# Nanobody designs against a DUF448 domain-containing protein

Target, a DUF448 domain-containing protein from Actinomycetota: MDRPARIDFLAVIPVRTCIGCRRPAAKPDLVRLVWDTAAGAVRVDRRQVLPGRGCYLHPGCGAAVVKRRAVGRALRRVVDGEQVATLLAAEGLT

Starting nanobody, numbered sequentially along the chain: QVQLVESGGGLVQAGGSLRLSCAASGSIPRIFRMGWYRQAPGKQRELVAAITSSGTITYADSVKGRFTLSRDNAKNTVYLQMNSLKPEDTAVYYCNVLTVRPYWGQGTQVTVSS

Predicted complex (target, then binder):
Amino acid sequence: MDRPARIDFLAVIPVRTCIGCRRPAAKPDLVRLVWDTAAGAVRVDRRQVLPGRGCYLHPGCGAAVVKRRAVGRALRRVVDGEQVATLLAAEGLT
Amino acid sequence: QVQLVESGGGLVQAGGSLRLSCAASGSIPRIFRMGWYRQAPGKQRELVAAITSSGTITYADSVKGRFTLSRDNAKNTVYLQMNSLKPEDTAVYYCNVLTVRPYWGQGTQVTVSS
Repeated sequence: MDRPARIDFLAVIPVRTCIGCRRPAAKPDLVRLVWDTAAGAVRVDRRQVLPGRGCYLHPGCGAAVVKRRAVGRALRRVVDGEQVATLLAAEGLT
Repeated sequence: QVQLVESGGGLVQAGGSLRLSCAASGSIPRIFRMGWYRQAPGKQRELVAAITSSGTITYADSVKGRFTLSRDNAKNTVYLQMNSLKPEDTAVYYCNVLTVRPYWGQGTQVTVSS
């Protein structure tokens, strides 16, 4: 039976800024989006393991992310805003 | 889901022409982009040409003026007319359809001999 005191590796938790609300949060509390160069498209990277430039959002910040057009800016890519909105909605992030 | 049917590849002499087609069928969600990528042995897959739902077409610099992308929206089909083919155009050409996520064809080989 694991106890909370056995999580020493969590003492060094990376922090990232949510591109929706622009506030910092622990990386595990955020959802990562990446540019998939092979597909020419934005991907949701829930395991936070995919290579390439990424950006982060709170699960509930998708509407703000869409309104601000934040994904294209953060990934430095031209993205279709409606496709991103459709993706985030399908992933339960709006 | 989306099914992609590709046709038109093959072997052609340098300077020749080929026409690729890709038809999307099945339960098709909103399409945001359709087009073609290619991958030569040992190289990364690269964009060749794509058309967005608004009608904007993008071409790779290496194919501009030689390749023409067109679309038949009623049939959810894109065509790639490839003229003035060069040996460096040799690759597997993949149809790509972007809905909420990307869909890929199985790929069709284009081989340009000198």

Every structure and binding effect described here is a computational prediction, not a measurement.

## Design 1: Val100 to Ala

In the binder's CDR3, Val100 packs against target Thr86 and Leu87, and its backbone hydrogen-bonds to target Gln83. With Ala, the predicted interface is about as good as the starting one. All these contacts survive, suggesting that valine's extra methyl groups add little. The starting design remains the current lead.

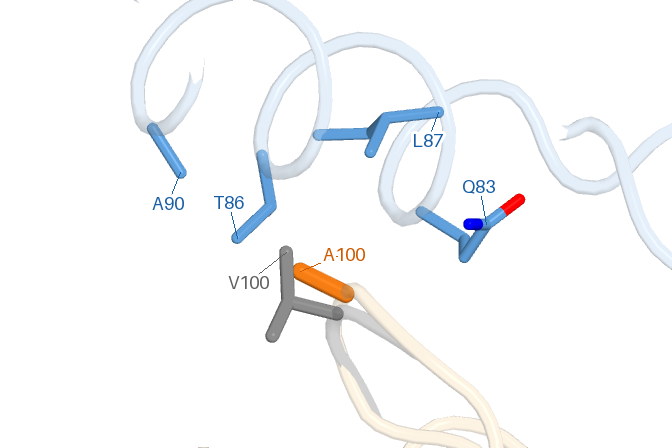
Val100 to Ala near Gln83, Thr86 and Leu87, with the old side chain gray, the new one orange and target residues blue. These views use one predicted model apiece and draw its polar contacts as dashes; the text counts only contacts that most of the models share.

## Design 2: Leu98 to Lys

Leu98, also in CDR3, rests against target Ala41 and Gln83. Under this mutation, predicted affinity drops steeply. No reliable binding pose emerges, perhaps because a charged group is costly to bury where leucine sat. Leu98 stays.

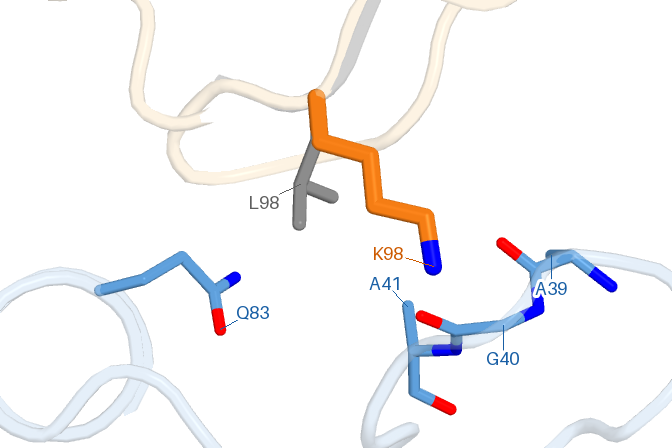
Leu98 to Lys, overlaid on the earlier pose, near target Ala41 and Gln83.

## Design 3: Pro102 to Tyr

Pro102 in CDR3 touches only target Ala39. Tyr appears to boost predicted binding, and this design becomes the current lead. The new residue hydrogen-bonds to target Asp36 and packs against Asp36, Ala39 and Ala41. A broad ring with a polar tip probably suits this mix of small nonpolar and acidic residues, outweighing a lost contact between binder Phe32 and target Thr86.

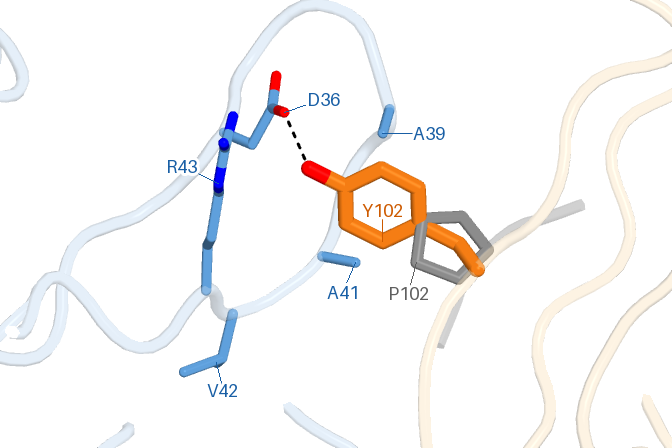
Pro102 to Tyr near target Asp36, Ala39 and Ala41.

## Design 4: Phe32 to Trp

Phe32 in CDR1 lies against Glu82 and Gln83 on a target helix. The predicted interface with Trp is far worse than the current lead's. The complex has no dependable pose, possibly because the larger ring does not fit against the helix. Phe32 stays.

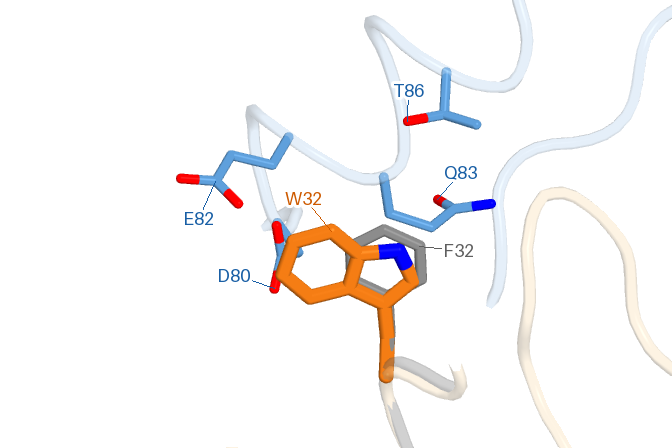
Phe32 to Trp, overlaid on the earlier pose, near target Glu82, Gln83 and Thr86.

## Design 5: Arg101 to Lys

In the current lead, CDR3's Arg101 forms a salt bridge with target Glu91. With Lys, computed affinity falls sharply. Lys makes no lasting target contact, and binder Tyr102 stops packing against target Asp36. Charge alone seems insufficient: the bridge may need arginine's longer reach and broad guanidinium group. Arg101 is kept.

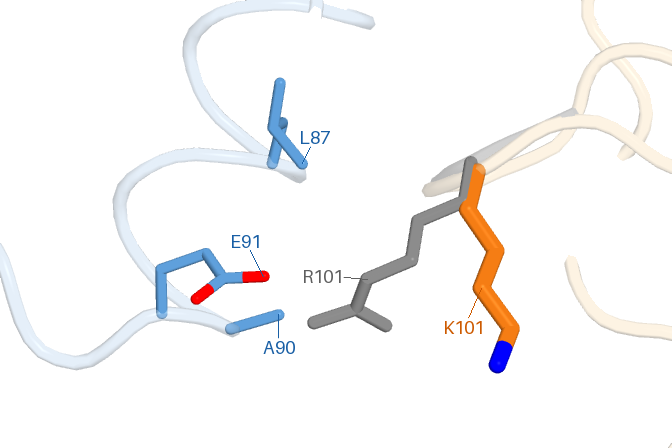
Arg101 to Lys near target Leu87, Ala90 and Glu91.

## Design 6: Tyr102 to Ala

Binder Tyr102 hydrogen-bonds to target Asp36 and covers Asp36, Ala39 and Ala41. Ala appears to compromise modelled binding severely. The binder cannot be placed with confidence, probably because a methyl group replaces neither the ring's surface nor its hydroxyl. Tyr102 stays.

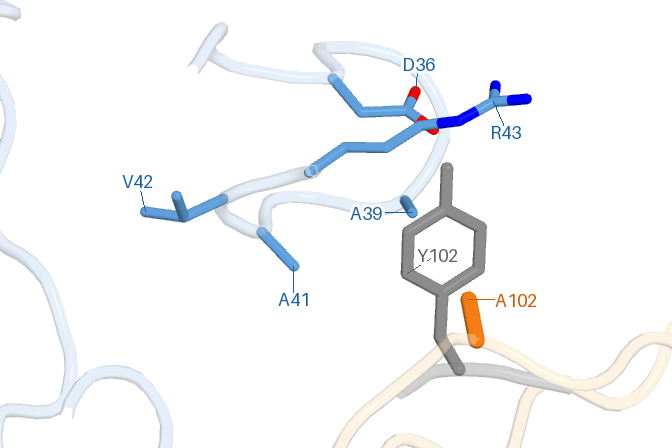
Tyr102 to Ala near target Asp36, Ala39 and Ala41.

## Design 7: Thr58 to Asn and Val100 to Ala

Thr58 in CDR2 has no stable contact with the target. Val100 now packs against target Thr86 and retains its backbone bond to target Gln83. The pair gives a better predicted interface and becomes the current lead.

Asn58 makes no stable contact either, Ala100 keeps valine's contacts, and binder Phe32 regains target Thr86. Val100 to Ala was neutral on an earlier background and Thr58 to Asn is untested alone, so neither can take the credit. The restored packing may contribute.

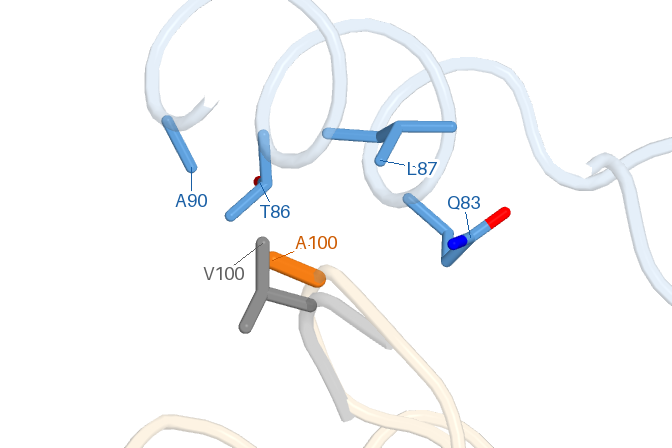
Val100 to Ala near target Gln83, Thr86 and Leu87.

## Design 8: Asn96 to Gln

Asn96, at the base of CDR3, only grazes target Ala39. Under this mutation, predicted affinity goes up, making this design the current lead. Gln hydrogen-bonds to the backbone of Ala39; its extra methylene probably brings the amide within reach of that loop. The gain comes although framework residue Trp104 loses contact with target Ala38.

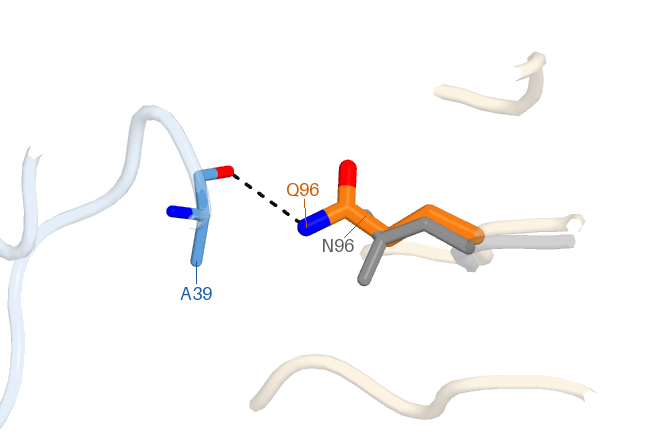
Asn96 to Gln beside target Ala39.

## Design 9: Leu98 to Thr

In the current lead, binder Leu98 packs against target Gln83. Thr appears to weaken predicted binding greatly, and no convincing pose is found. It is uncharged but shorter and more polar, so, as with Lys, the loss of leucine's nonpolar surface may be the problem. The mutation is dropped.

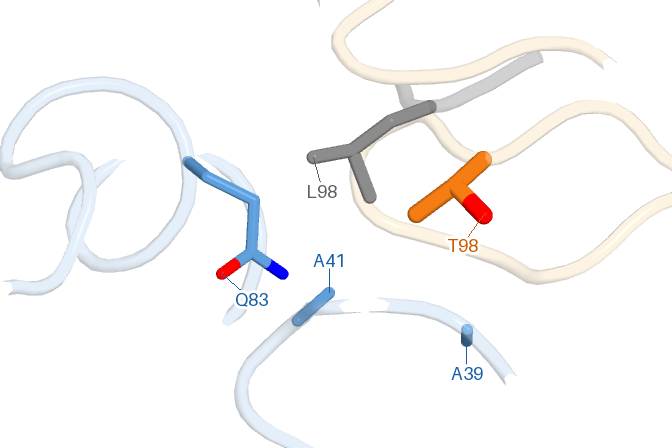
Leu98 to Thr near target Ala39, Ala41 and Gln83.

## Design 10: Leu98 to Gln

Gln replaces the same binder leucine against target Gln83. The modelled interface is much poorer than the current lead's, and the pose is uncertain. Gln is close to Leu in size, which points to polarity as a likely cause. Leu98 stays.

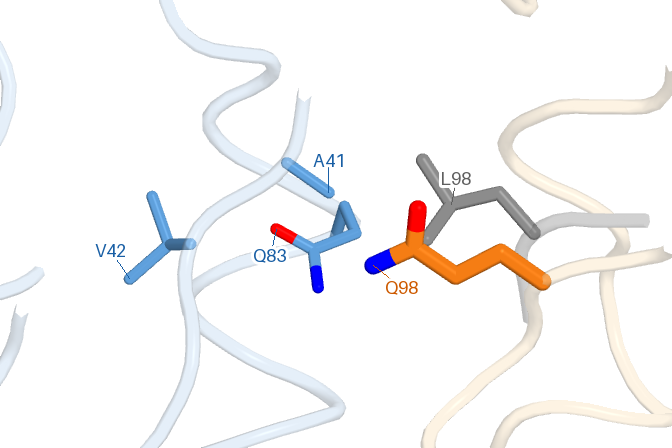
Leu98 to Gln near target Ala41, Val42 and Gln83.

## Design 11: Thr99 to Ser

Thr99 in CDR3 hydrogen-bonds to target Gln83 through its backbone. With Ser, predicted affinity holds roughly steady. The bond persists, as expected for one that does not use the side chain. The current lead keeps Thr99.

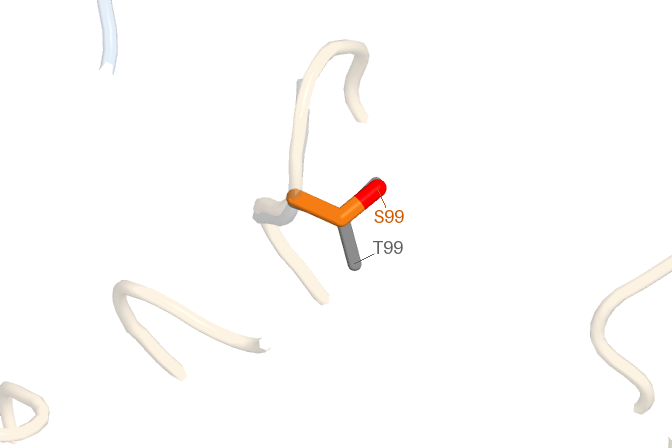
Thr99 to Ser, with no target residue close enough to be drawn.

## Design 12: Arg33 to Ala and Leu98 to Glu

Arg33 in CDR1 hydrogen-bonds to the backbone of target Ala39 and Gly40, while binder Leu98 rests on target Gln83. Together, the mutations appear to damage predicted binding badly, leaving no trustworthy pose. Ala removes hydrogen-bond donors and Glu puts a charge in a nonpolar residue's place. Either could be responsible, and neither is carried forward.

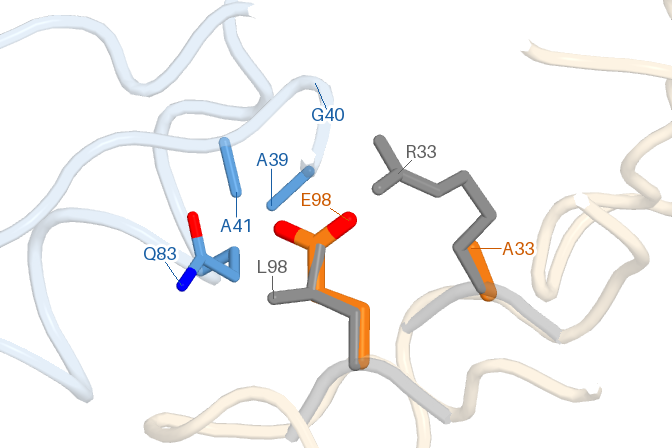
Arg33 to Ala and Leu98 to Glu, overlaid on the earlier pose, near target Ala39, Gly40 and Gln83.

## Design 13: Phe32 to Gln

Binder Phe32 now packs against target Glu82, Gln83 and Thr86. The computed interface with Gln falls far short of the current lead's. No pose is well supported. Although these target residues are polar, their carbon atoms may be better covered by a flat ring than by a flexible amide. Phe32 stays.

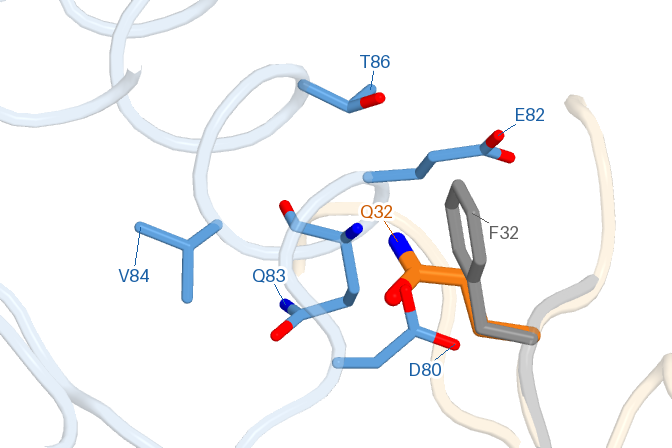
Phe32 to Gln, overlaid on the earlier pose, near target Glu82, Gln83 and Thr86.

## Design 14: Leu98 to His

This design puts a ring where binder Leu98 meets target Gln83. Expected affinity goes down steeply, and the binder's placement is unreliable. His shares greater polarity with every other replacement tried here, which supports a preference for a nonpolar side chain. Leu98 stays.

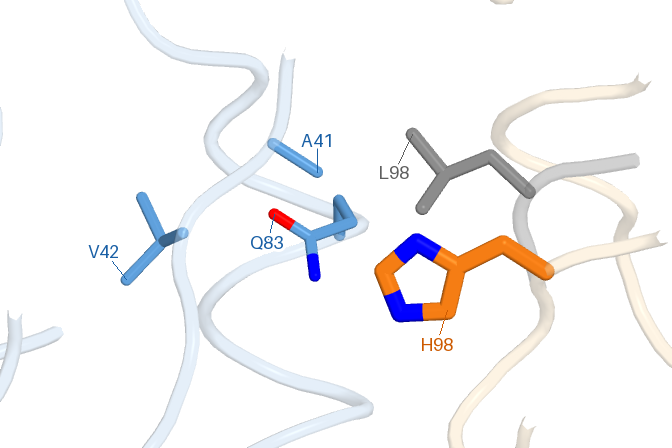
Leu98 to His near target Ala41, Val42 and Gln83.

## Design 15: Phe32 to Leu

Leu replaces the binder ring lying across target Glu82, Gln83 and Thr86. It appears to reduce predicted binding substantially. Leu still touches Glu82 and Gln83 but misses Thr86, and binder Thr99 loses its backbone bond to Gln83. Hydrophobicity alone seems insufficient; the ring's shape may also help seat CDR3. Phe32 is kept.

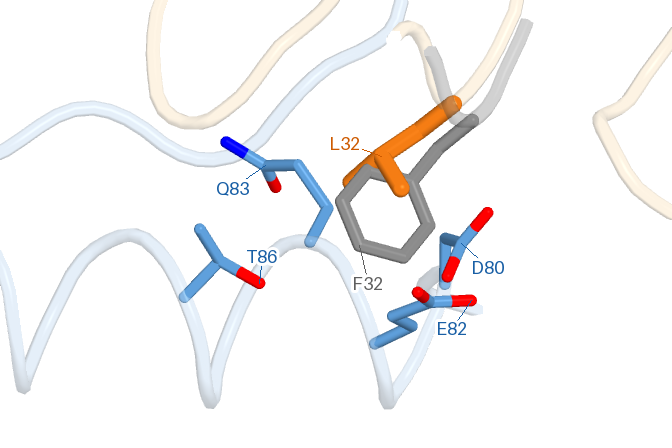
Phe32 to Leu near target Glu82, Gln83 and Thr86.

## Design 16: Arg30 to His

Arg30 in CDR1 forms a salt bridge with target Glu82. The predicted interface with His is far weaker than the current lead's. His holds no steady target contact, probably because it is shorter and mostly uncharged at neutral pH. Arg30 stays.

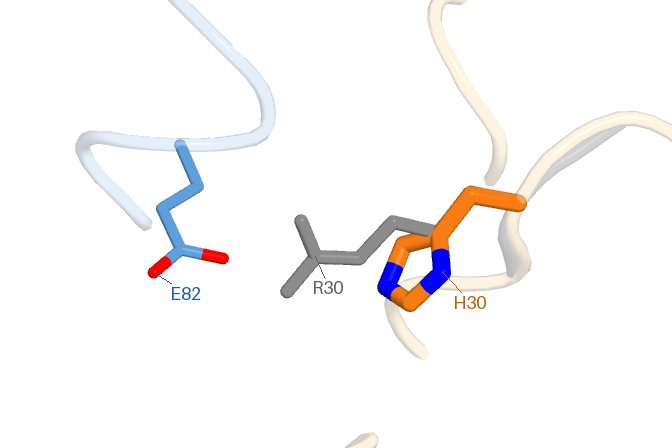
Arg30 to His near target Glu82.

## Design 17: Phe32 to Tyr

Tyr adds just a hydroxyl to the binder ring that packs against target Glu82, Gln83 and Thr86. Predicted affinity goes down sharply, and no credible pose remains. The hydroxyl may be crowded or lack a partner. With Trp, Gln and Leu also faring poorly, the site seems to select for both shape and nonpolar character. Phe32 stays.

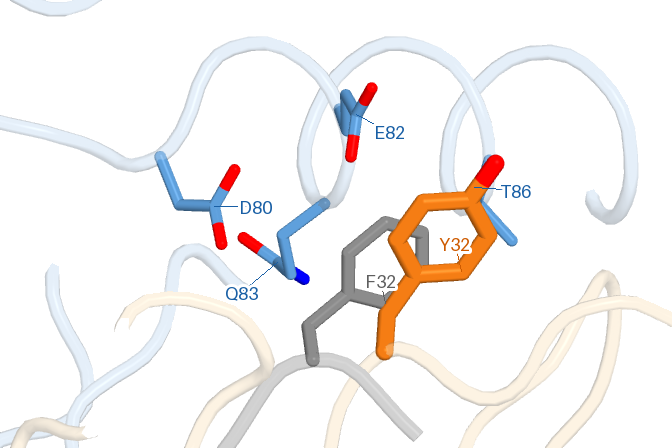
Phe32 to Tyr near target Glu82, Gln83 and Thr86.

## Design 18: Tyr102 to Glu

Binder Tyr102 donates a hydrogen bond to target Asp36 and packs against Asp36, Ala39 and Ala41. Glu appears to compromise predicted binding heavily. It gains a salt bridge with target Arg43 and still touches Ala39, but brings a negative charge close to Asp36. That repulsion and the lost ring contacts probably outweigh the new bridge. Tyr102 stays.

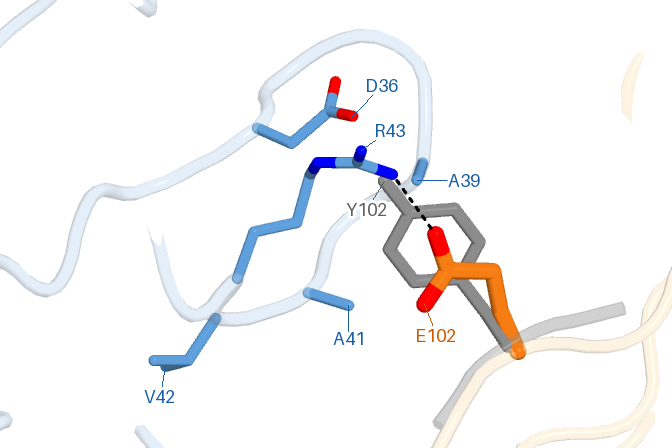
Tyr102 to Glu near target Asp36, Ala39 and Arg43.

## The best design

Design 8 is the best overall, carrying Thr58 to Asn, Asn96 to Gln, Val100 to Ala and Pro102 to Tyr. It is predicted to bind far better than the starting nanobody, with a confidently modelled interface.

Final sequence: QVQLVESGGGLVQAGGSLRLSCAASGSIPRIFRMGWYRQAPGKQRELVAAITSSGTINYADSVKGRFTLSRDNAKNTVYLQMNSLKPEDTAVYYCQVLTARYYWGQGTQVTVSS

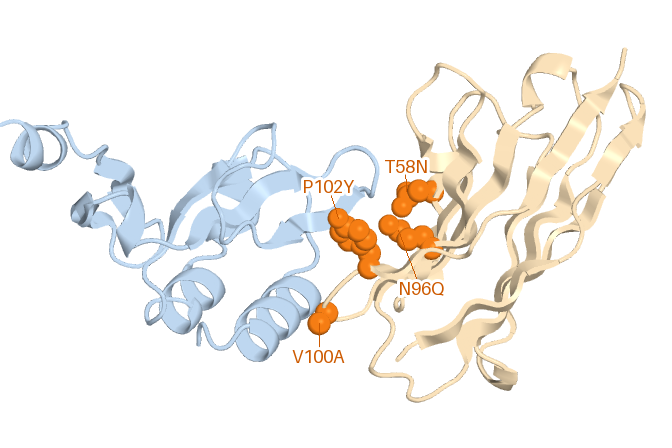
The whole final complex, with the target pale blue, the binder pale orange and side chains that differ from the start as orange spheres.

## What this target wants from a binder

Along the target's helical surface, the predictions favor arginine at binder positions 30 and 101, paired with target Glu82 and Glu91. They also favor Phe32 across target Glu82, Gln83 and Thr86, and a nonpolar Leu98 against Gln83. Binder positions 99 and 100 bond to Gln83 through their backbones and tolerate the smaller side chains tried.

On the target's stretch from Asp36 to Ala41, the predictions favor Tyr at binder position 102, combining ring packing with a hydrogen bond to Asp36, and Gln at 96, reaching the backbone of Ala39. Binder Arg33 and framework Tyr37 also bond to this loop's backbone, and Trp104 packs against target Ala39, though none of these three is tested alone.

On the binder, the predictions argue against polar or charged residues at 98, even close relatives of Phe at 32, His at 30, Lys at 101, and small or acidic side chains at 102.